# Reading a nanobody's interface with a barstar domain protein

The surface this nanobody covers is made of glycine-rich loops and a neighbouring helical stretch, with exposed backbone groups and protruding glutamates. It belongs to a barstar (barnase inhibitor) domain-containing protein from Streptomyces.

Target sequence: MPKKTPPTELVVDLRGRSFDTLDEFWDAVAGPLGLPEGFGRNPDALRDTLQAGGVSEVVDSYDVIVVHADKRGIFASRDHETRALRTAFAGRRSQLLAHPLS

Starting nanobody: EVQLVESGGGVVQPGGSLRLSCAASGFAISLATMYWYRQAAGIERELIASITRRGNTYYVDSVKGRFTISRDNSENTMYLQMNSLRAEDTGLYYCAAREYYDVDGRVYPGDDYWGQGTLVTVSS

Folding the sequences together gives this model.
């Protein structure tokens, strides 16, 4: 058995940034999440990557994926796309935390 | 000096099968996640299947249940078994690889490599 360690977290901290479009968000997370070229830029593909794995060994190597963002831009919106994105993170292996501005 | 060479493409009727191969040289595929991409005419290539170093797989919905990705590290070769082929599967199929490093218990992505593609035509 490999050495037992505490659950590991991959933390992607986007605080201090504002995202006005989903494309800007996808551009920001592709590197930190190790997403390959040609990966579908949509909430369903992201959910598959975060929950099922097999796409990014960066993501697969951590127990939990945590994304921090400010509650501004798209993350202050209640539209359908933003809700779908939040839902993609809602699982045992991931969280999206939209922090209120002070 | 790194090469990925696809083979096994050809012309096949709807409902038929093909097996694509991707032979790697200049690196060991055991260090990489391996990918198959498909490019239909006039659109950007899309990821259709992947297999990690540990054998975990991913498929896009349009090929699930019909395509099977596999790897043989001892032959340094990856495969795509394509069954129940449809006209919309026509395209140029690319092999790709992303190396990974393990440093101090952390996983880091390395270089990406691409093949030149093999053509699959599904027509009656």
């Amino acid at each position: 058995m490999p050495k037992k360690t505490p659950p590991t977290e991959l933390v992607v901290d986007l605080r201090g940034r504002s995202f006005d479009t989903l494309d800007e968000f996808w551009d920001a997370v592709a590197g930190p999440l190790g997403l390959p070229e040609g990966f579908g830029r949509n909430p369903d593909a992201l959910r598959d990557t975060l929950q099922a794995g097999g796409v990014s060994e960066v993501v697969d190597s951590y127990d939990v994926i945590v994304v921090h963002a400010d509650k501004r831009g798209i993350f202050a919106s209640r539209d359908h796309e933003t809700r779908a994105l939040r839902t993609a993170f809602a699982g045992r292996r991931s969280q999206l935390l939209a922090h209120p501005l002070s | 000096e790194v090469q990925l060479v696809e083979s096994g493409g050809g012309v096949v009727q709807p409902g038929g099968s093909l097996r694509l191969s991707c032979a790697a040289s200049g690196f060991a595929i055991s260090l990489a996640t391996m990918y198959w991409y498909r490019q239909a005419a006039g659109i950007e290539r899309e990821l259709i299947a992947s297999i990690t170093r540990r054998g975990n797989t991913y498929y896009v919905d349009s090929v699930k249940g019909r395509f099977t990705i596999s790897r043989d590290n001892s032959e340094n070769t990856m495969y795509l078994q394509m069954n129940s082929l449809r006209a919309e599967d026509t395209g140029l199929y690319y092999c790709a690889a992303r190396e990974y490093y393990d440093v101090d218990g952390r996983v880091y992505p390395g270089d990406d490599y691409w093949g030149q593609g093999t053509l699959v035509t599904v027509s009656s």

Numbering runs sequentially along each chain and follows no antibody scheme. Initially, the binder's CDR loops surround target E57, while its framework meets target E37 and G38. All structures and outcomes here are computed predictions, not measurements. Each candidate is compared with its parent, the best design so far.

## The target's loops and E57

Are binder mutations Y35->K and Y100->R harmful or helpful? Y35 rests on target P36 and hydrogen-bonds to the backbone of target V55, while Y100 lies against target E57 and bonds to its backbone. Very harmful, the prediction says, so the parent stays. No reliable pose emerges. Positive charge might seem suited to an acidic surface, but flexible chains probably cannot replace one or both rings.

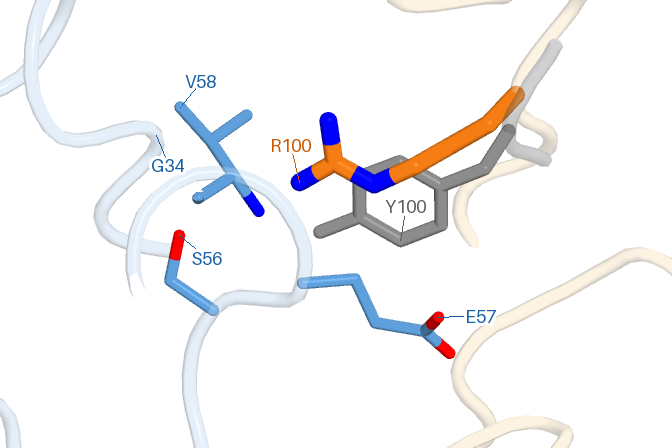
Binder Y100->R is overlaid on the parent's pose, with the old side chain gray, the new one orange and target G34, S56, E57 and V58 blue. Throughout, dashed lines are the polar contacts of just the one model drawn; the text goes by what most predictions agree on, which may be fewer bonds.

Binder N56 grazes target G54 and D60, and binder R98 hydrogen-bonds to the backbone of target G34. With N56->W and R98->F, would this become a poorer binder? Yes, a far poorer one is predicted, and it is dropped. Its placement is too uncertain to show whether either bulky ring is responsible.

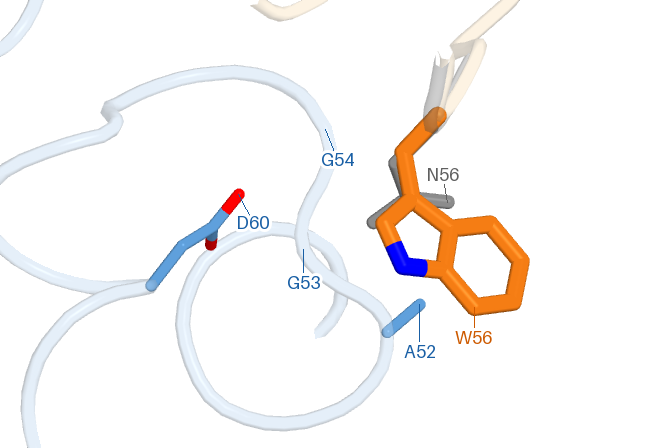
Binder N56->W is laid onto the parent's pose beside target A52, G53, G54 and D60.

How should N56->D with Y58->L rank, given that binder N56 only skims the surface and binder Y58 covers target G54 and V55? Far below the parent in predicted binding, with no dependable pose. Leucine may cover the loop less well than a flat ring, or aspartate may repel target D60.

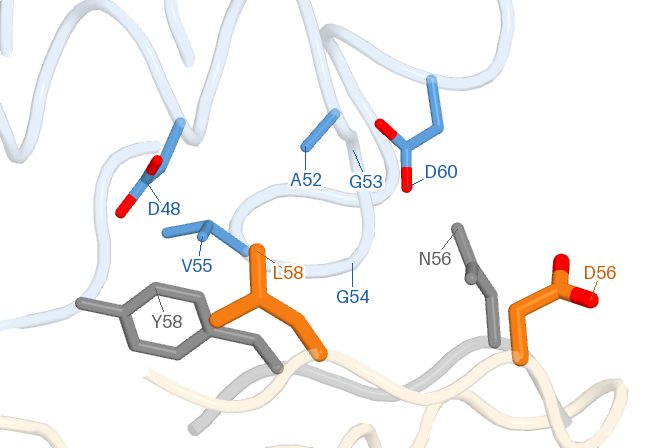
Binder Y58->L and N56->D appear with target D48, G54, V55 and D60.

What verdict would you give A28->T, at a binder position with no lasting contact, together with R98->P, which replaces the partner of target G34? Strongly unfavourable; predicted binding goes down, and the parent stands. The new contacts are unresolved, although proline could distort the base of CDR3.

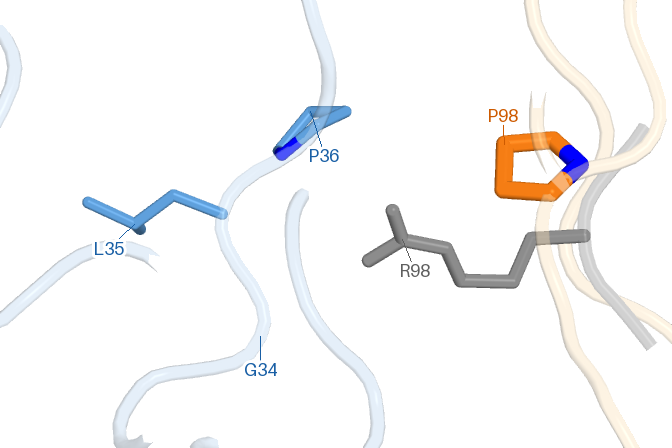
Binder R98->P is superimposed on the parent's pose near target G34, L35 and P36.

Suppose Y58->V, R98->V and V107->L enter the binder. Y58 covers target G54 and V55, R98 bonds to target G34, and V107 touches target E57 and S61. What happens to binding? It is expected to weaken sharply, so none is kept. Without a credible pose the cause stays open, though the ring at binder position 58 is again missing.

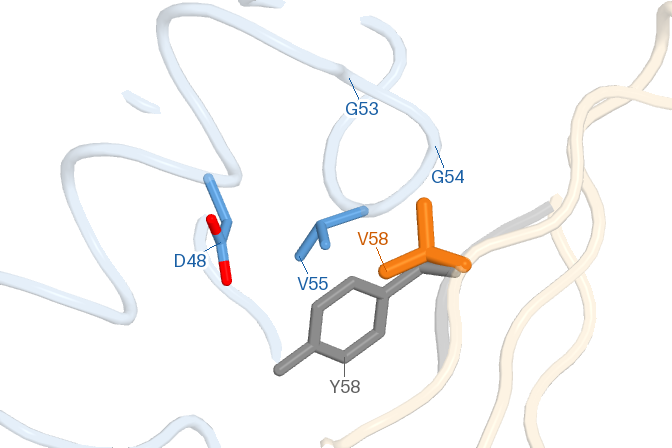
Binder Y58->V is placed on the parent's pose beside target D48, G53, G54 and V55.

Is A32->Y with Y58->L and R98->L harmful or helpful? Binder A32 just brushes target E57, while the other two meet target G54, V55 and G34 as before. Very harmful, by the computation, and the starting design remains the parent. No convincing complex forms, and three simultaneous mutations leave the blame unassigned.

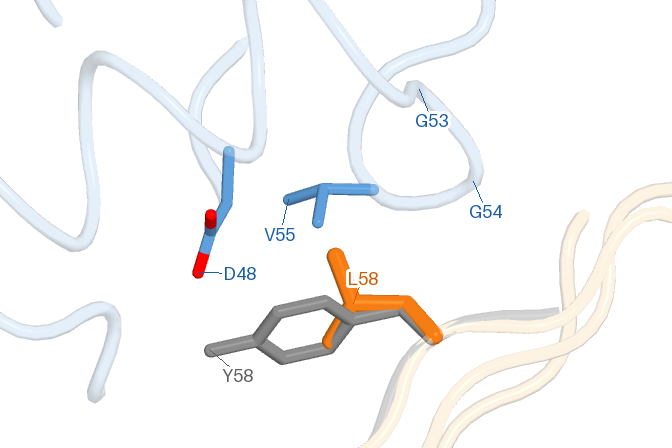
Binder Y58->L is overlaid on the parent's pose with target D48, G53, G54 and V55.

## The CDR3 tip and the CDR2 edge

Neither D102 nor G105 in the binder's CDR3 holds a steady contact. Suppose D102->E and G105->Y are present: would this be a poorer binder? No, a better one is predicted, and it becomes the parent. Y105 lies against target K4, T5 and P6, while E102 stays free. Binder D104 also gains a salt bridge to target K4, and binder N56 a hydrogen bond to the backbone of target A52. The ring plausibly extends the interface onto the target's N-terminal segment, though it is not tested alone.

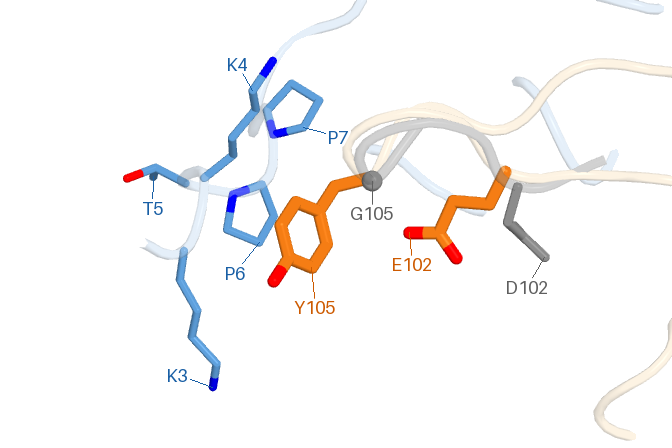
Binder G105->Y and D102->E are shown with target K3 through P7.

Binder N56 now bonds to target A52 and touches target G54, while binder T57 grazes target G53 and G54. Where should N56->L with T57->K rank? About level with the parent in predicted binding, so the parent is retained. L56 settles against target G53 and G54, K57 finds no steady partner, and binder D104 loses target K4. New packing may offset the lost polar contacts, or those contacts may matter little.

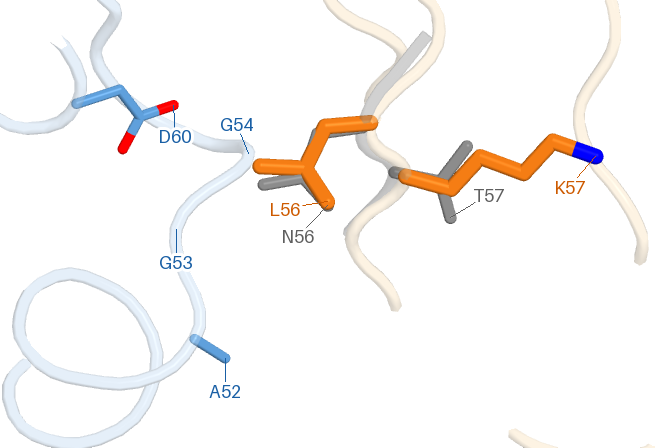
Binder N56->L and T57->K appear beside target A52, G53, G54 and D60.

## The CDR3 flanks and the surrounding tyrosines

What is your verdict on R98->L, R106->S and D112->E in the binder? R98 bonds to target G34, R106 touches target P7 and bonds to target Y62, and D112 has no stable contact. Favourable; predicted binding goes up, and all three carry forward. L98 rests on target P36. E112 reaches target P36 and E37, bonding to the latter's backbone despite their like charges. S106 only grazes its old partners, and binder Y37 and R45 release target E37, while binder Y35 and L47 gain packing against target V55.

Better coverage around target P36 may outweigh the losses. Notice that R98->L also belongs to an earlier rejected candidate: a combination's fate does not settle each member's worth.

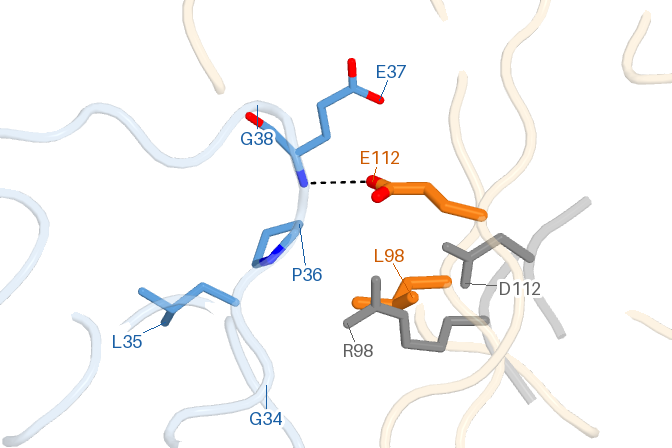
Binder R98->L and D112->E are drawn with target G34 through G38.

Binder Y58 now hydrogen-bonds to target D48 besides covering target G54 and V55, and binder Y105 lies on target K4 through P6. What would Y58->R with Y105->G do to binding? It is predicted to weaken, and the parent stays. R58 forms a salt bridge with target D48 and touches target A52 and G54, but leaves target V55. G105 holds nothing. The new charge pair apparently cannot repay the lost aromatic packing.

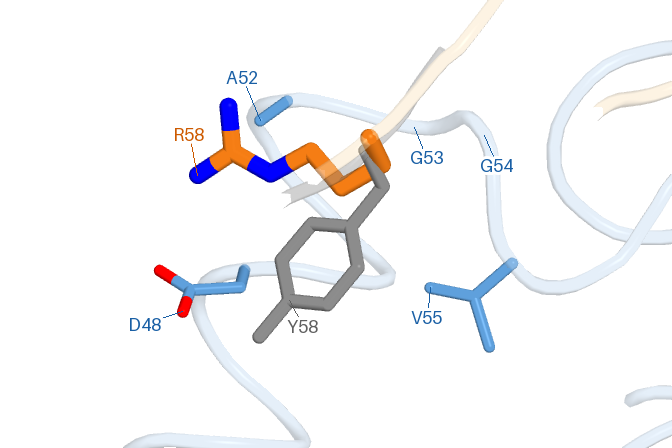
Binder Y58->R is shown among target D48, A52, G53, G54 and V55.

Are Y35->F, D104->Y and E112->M harmful or helpful together? Binder Y35 and E112 both touch target P36 and bond to the backbone of target V55 and E37, respectively; binder D104 pairs with target K4. Very harmful, as modelled, so they are discarded. F35 keeps target P36 but lacks the hydroxyl for the backbone bond, and neither Y104 nor M112 makes steady contact. Losing the backbone bonds is a likely cause.

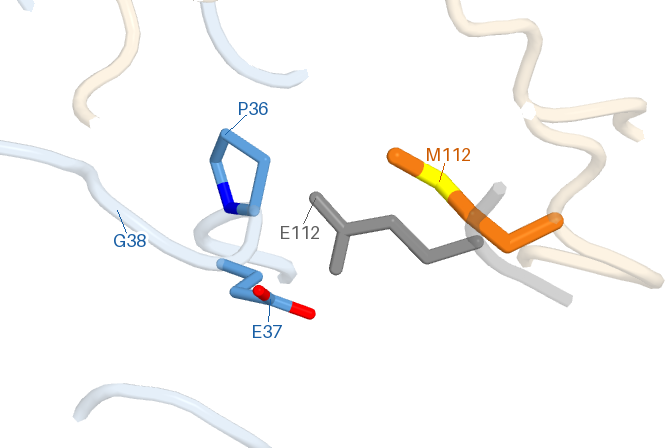
Binder E112->M appears next to target P36, E37 and G38.

Suppose the binder carries Y105->G and E112->S, replacing the ring on target K4 through P6 and the glutamate on target P36 and E37. Would it bind more poorly? Yes, according to the prediction, and the parent stands. Neither new residue keeps a contact, although binder Y37 regains target E37. Both replacements are probably too small to reach.

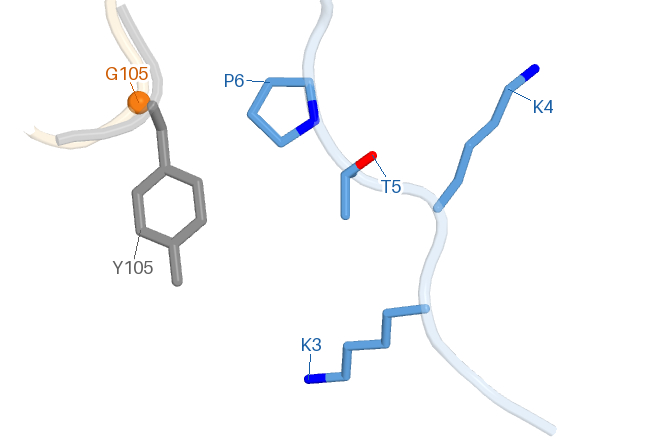
Binder Y105->G is drawn with target K3, K4, T5 and P6.

## The periphery and the base of CDR3

How should A28->S with D111->K rank, when neither binder residue steadily touches the target? Above the parent in predicted binding, so this candidate takes its place. S28 and K111 make no lasting contact either, and the contacts do not explain the gain. A less negative binder might suit this acidic surface, but that is conjecture.

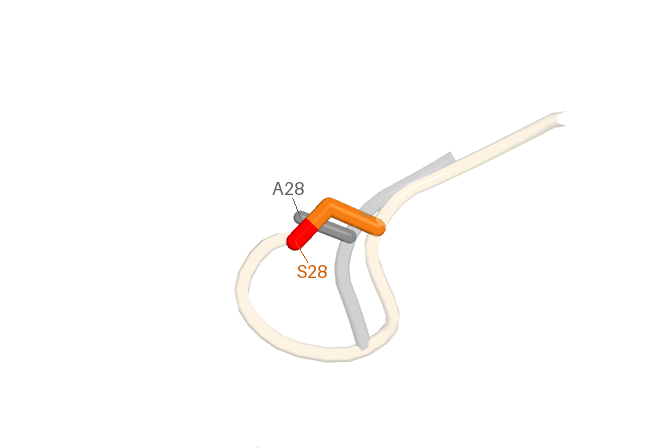
Binder A28->S is shown with no target residue near enough to draw.

What verdict fits S106->G, K111->D and E112->D? In the binder, S106 brushes target Y62, K111 is free, and E112 engages target P36 and E37. Strongly unfavourable; computed binding falls, and the parent is kept. G106 still brushes target Y62 and D111 stays free. D112 remains near the charge of target E37 without the packing or backbone bond, and binder T33, Y58 and L98 also lose contacts. Aspartate may be too short, keeping the repulsion without the benefit, though the charge reversal next door could contribute.

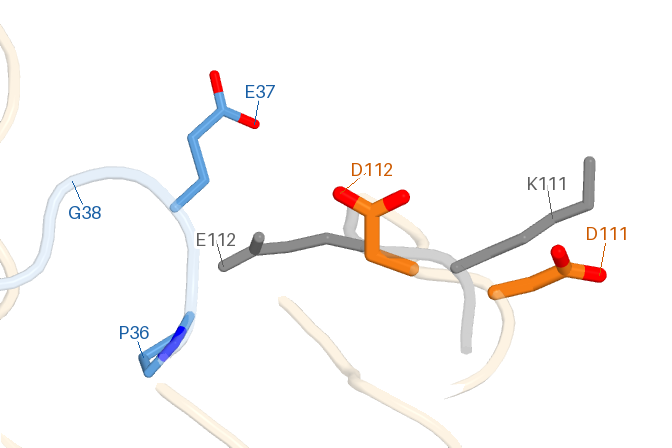
Binder E112->D and K111->D appear with target P36, E37 and G38.

## CDR1 and CDR3 against the target's loops

Binder Y35 sits against target P36 and V55, bonding to the latter's backbone, whereas binder D104 has no steady partner in this parent. What happens if Y35->G and D104->I are introduced? Binding is expected to weaken greatly, and neither is adopted. No trustworthy pose remains, but removing the tyrosine plausibly leaves a hole between the target's loops.

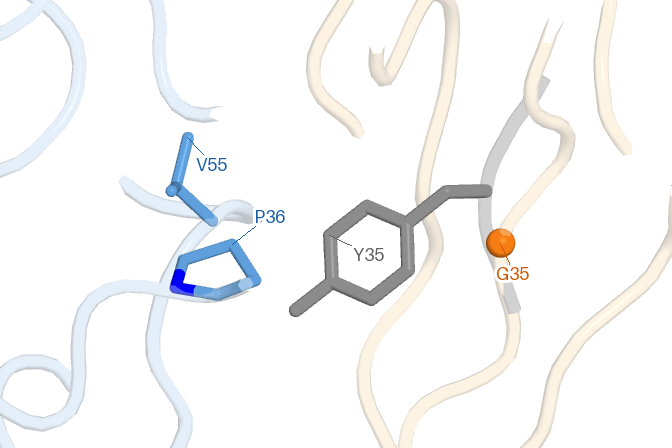
Binder Y35->G is shown beside target P36 and V55.

Is Y105->L with P109->Q harmful or helpful, where binder Y105 touches target T5 and binder P109 touches target G34? Very harmful, the prediction suggests, so the parent stays. The candidate cannot be placed reliably. Leucine may substitute poorly for the ring, or losing proline may loosen CDR3.

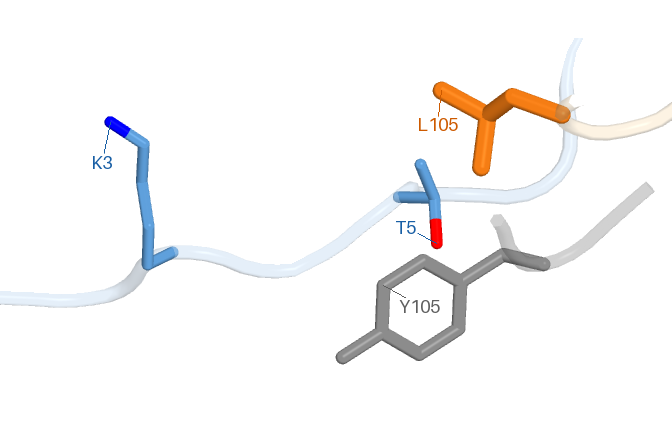
Binder Y105->L is overlaid on the parent's pose near target K3 and T5.

## The whole interface

The best design carries A28->S, R98->L, D102->E, G105->Y, R106->S, D111->K and D112->E, and is predicted to bind far better than the start.

Final sequence: EVQLVESGGGVVQPGGSLRLSCAASGFSISLATMYWYRQAAGIERELIASITRRGNTYYVDSVKGRFTISRDNSENTMYLQMNSLRAEDTGLYYCAALEYYEVDYSVYPGKEYWGQGTLVTVSS

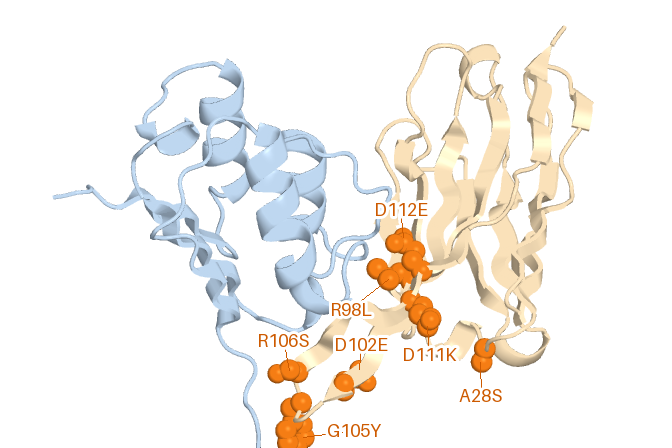
The final complex has the target in pale blue and the binder in pale orange, with orange spheres for side chains that differ from the start.

So what does this target want? The predictions favor tyrosines at binder positions 35, 58 and 100, where rings cover the surface and hydrogen bonds reach the target's backbone or its D48. They keep target E57 held by binder T33 and R53, although neither is varied. Around target P36 they favor leucine at binder position 98 together with the reach of glutamate at 112. They also favor binder Y105 against the target's N-terminal segment and, less explicably, binder S28 with K111.

Because every candidate combines mutations, these preferences remain inferences. On that footing, the predictions argue against replacing the interface tyrosines, even with positive residues aimed at the target's acids, against shortening binder E112 or making it nonpolar, and, more tentatively, against disturbing binder P109.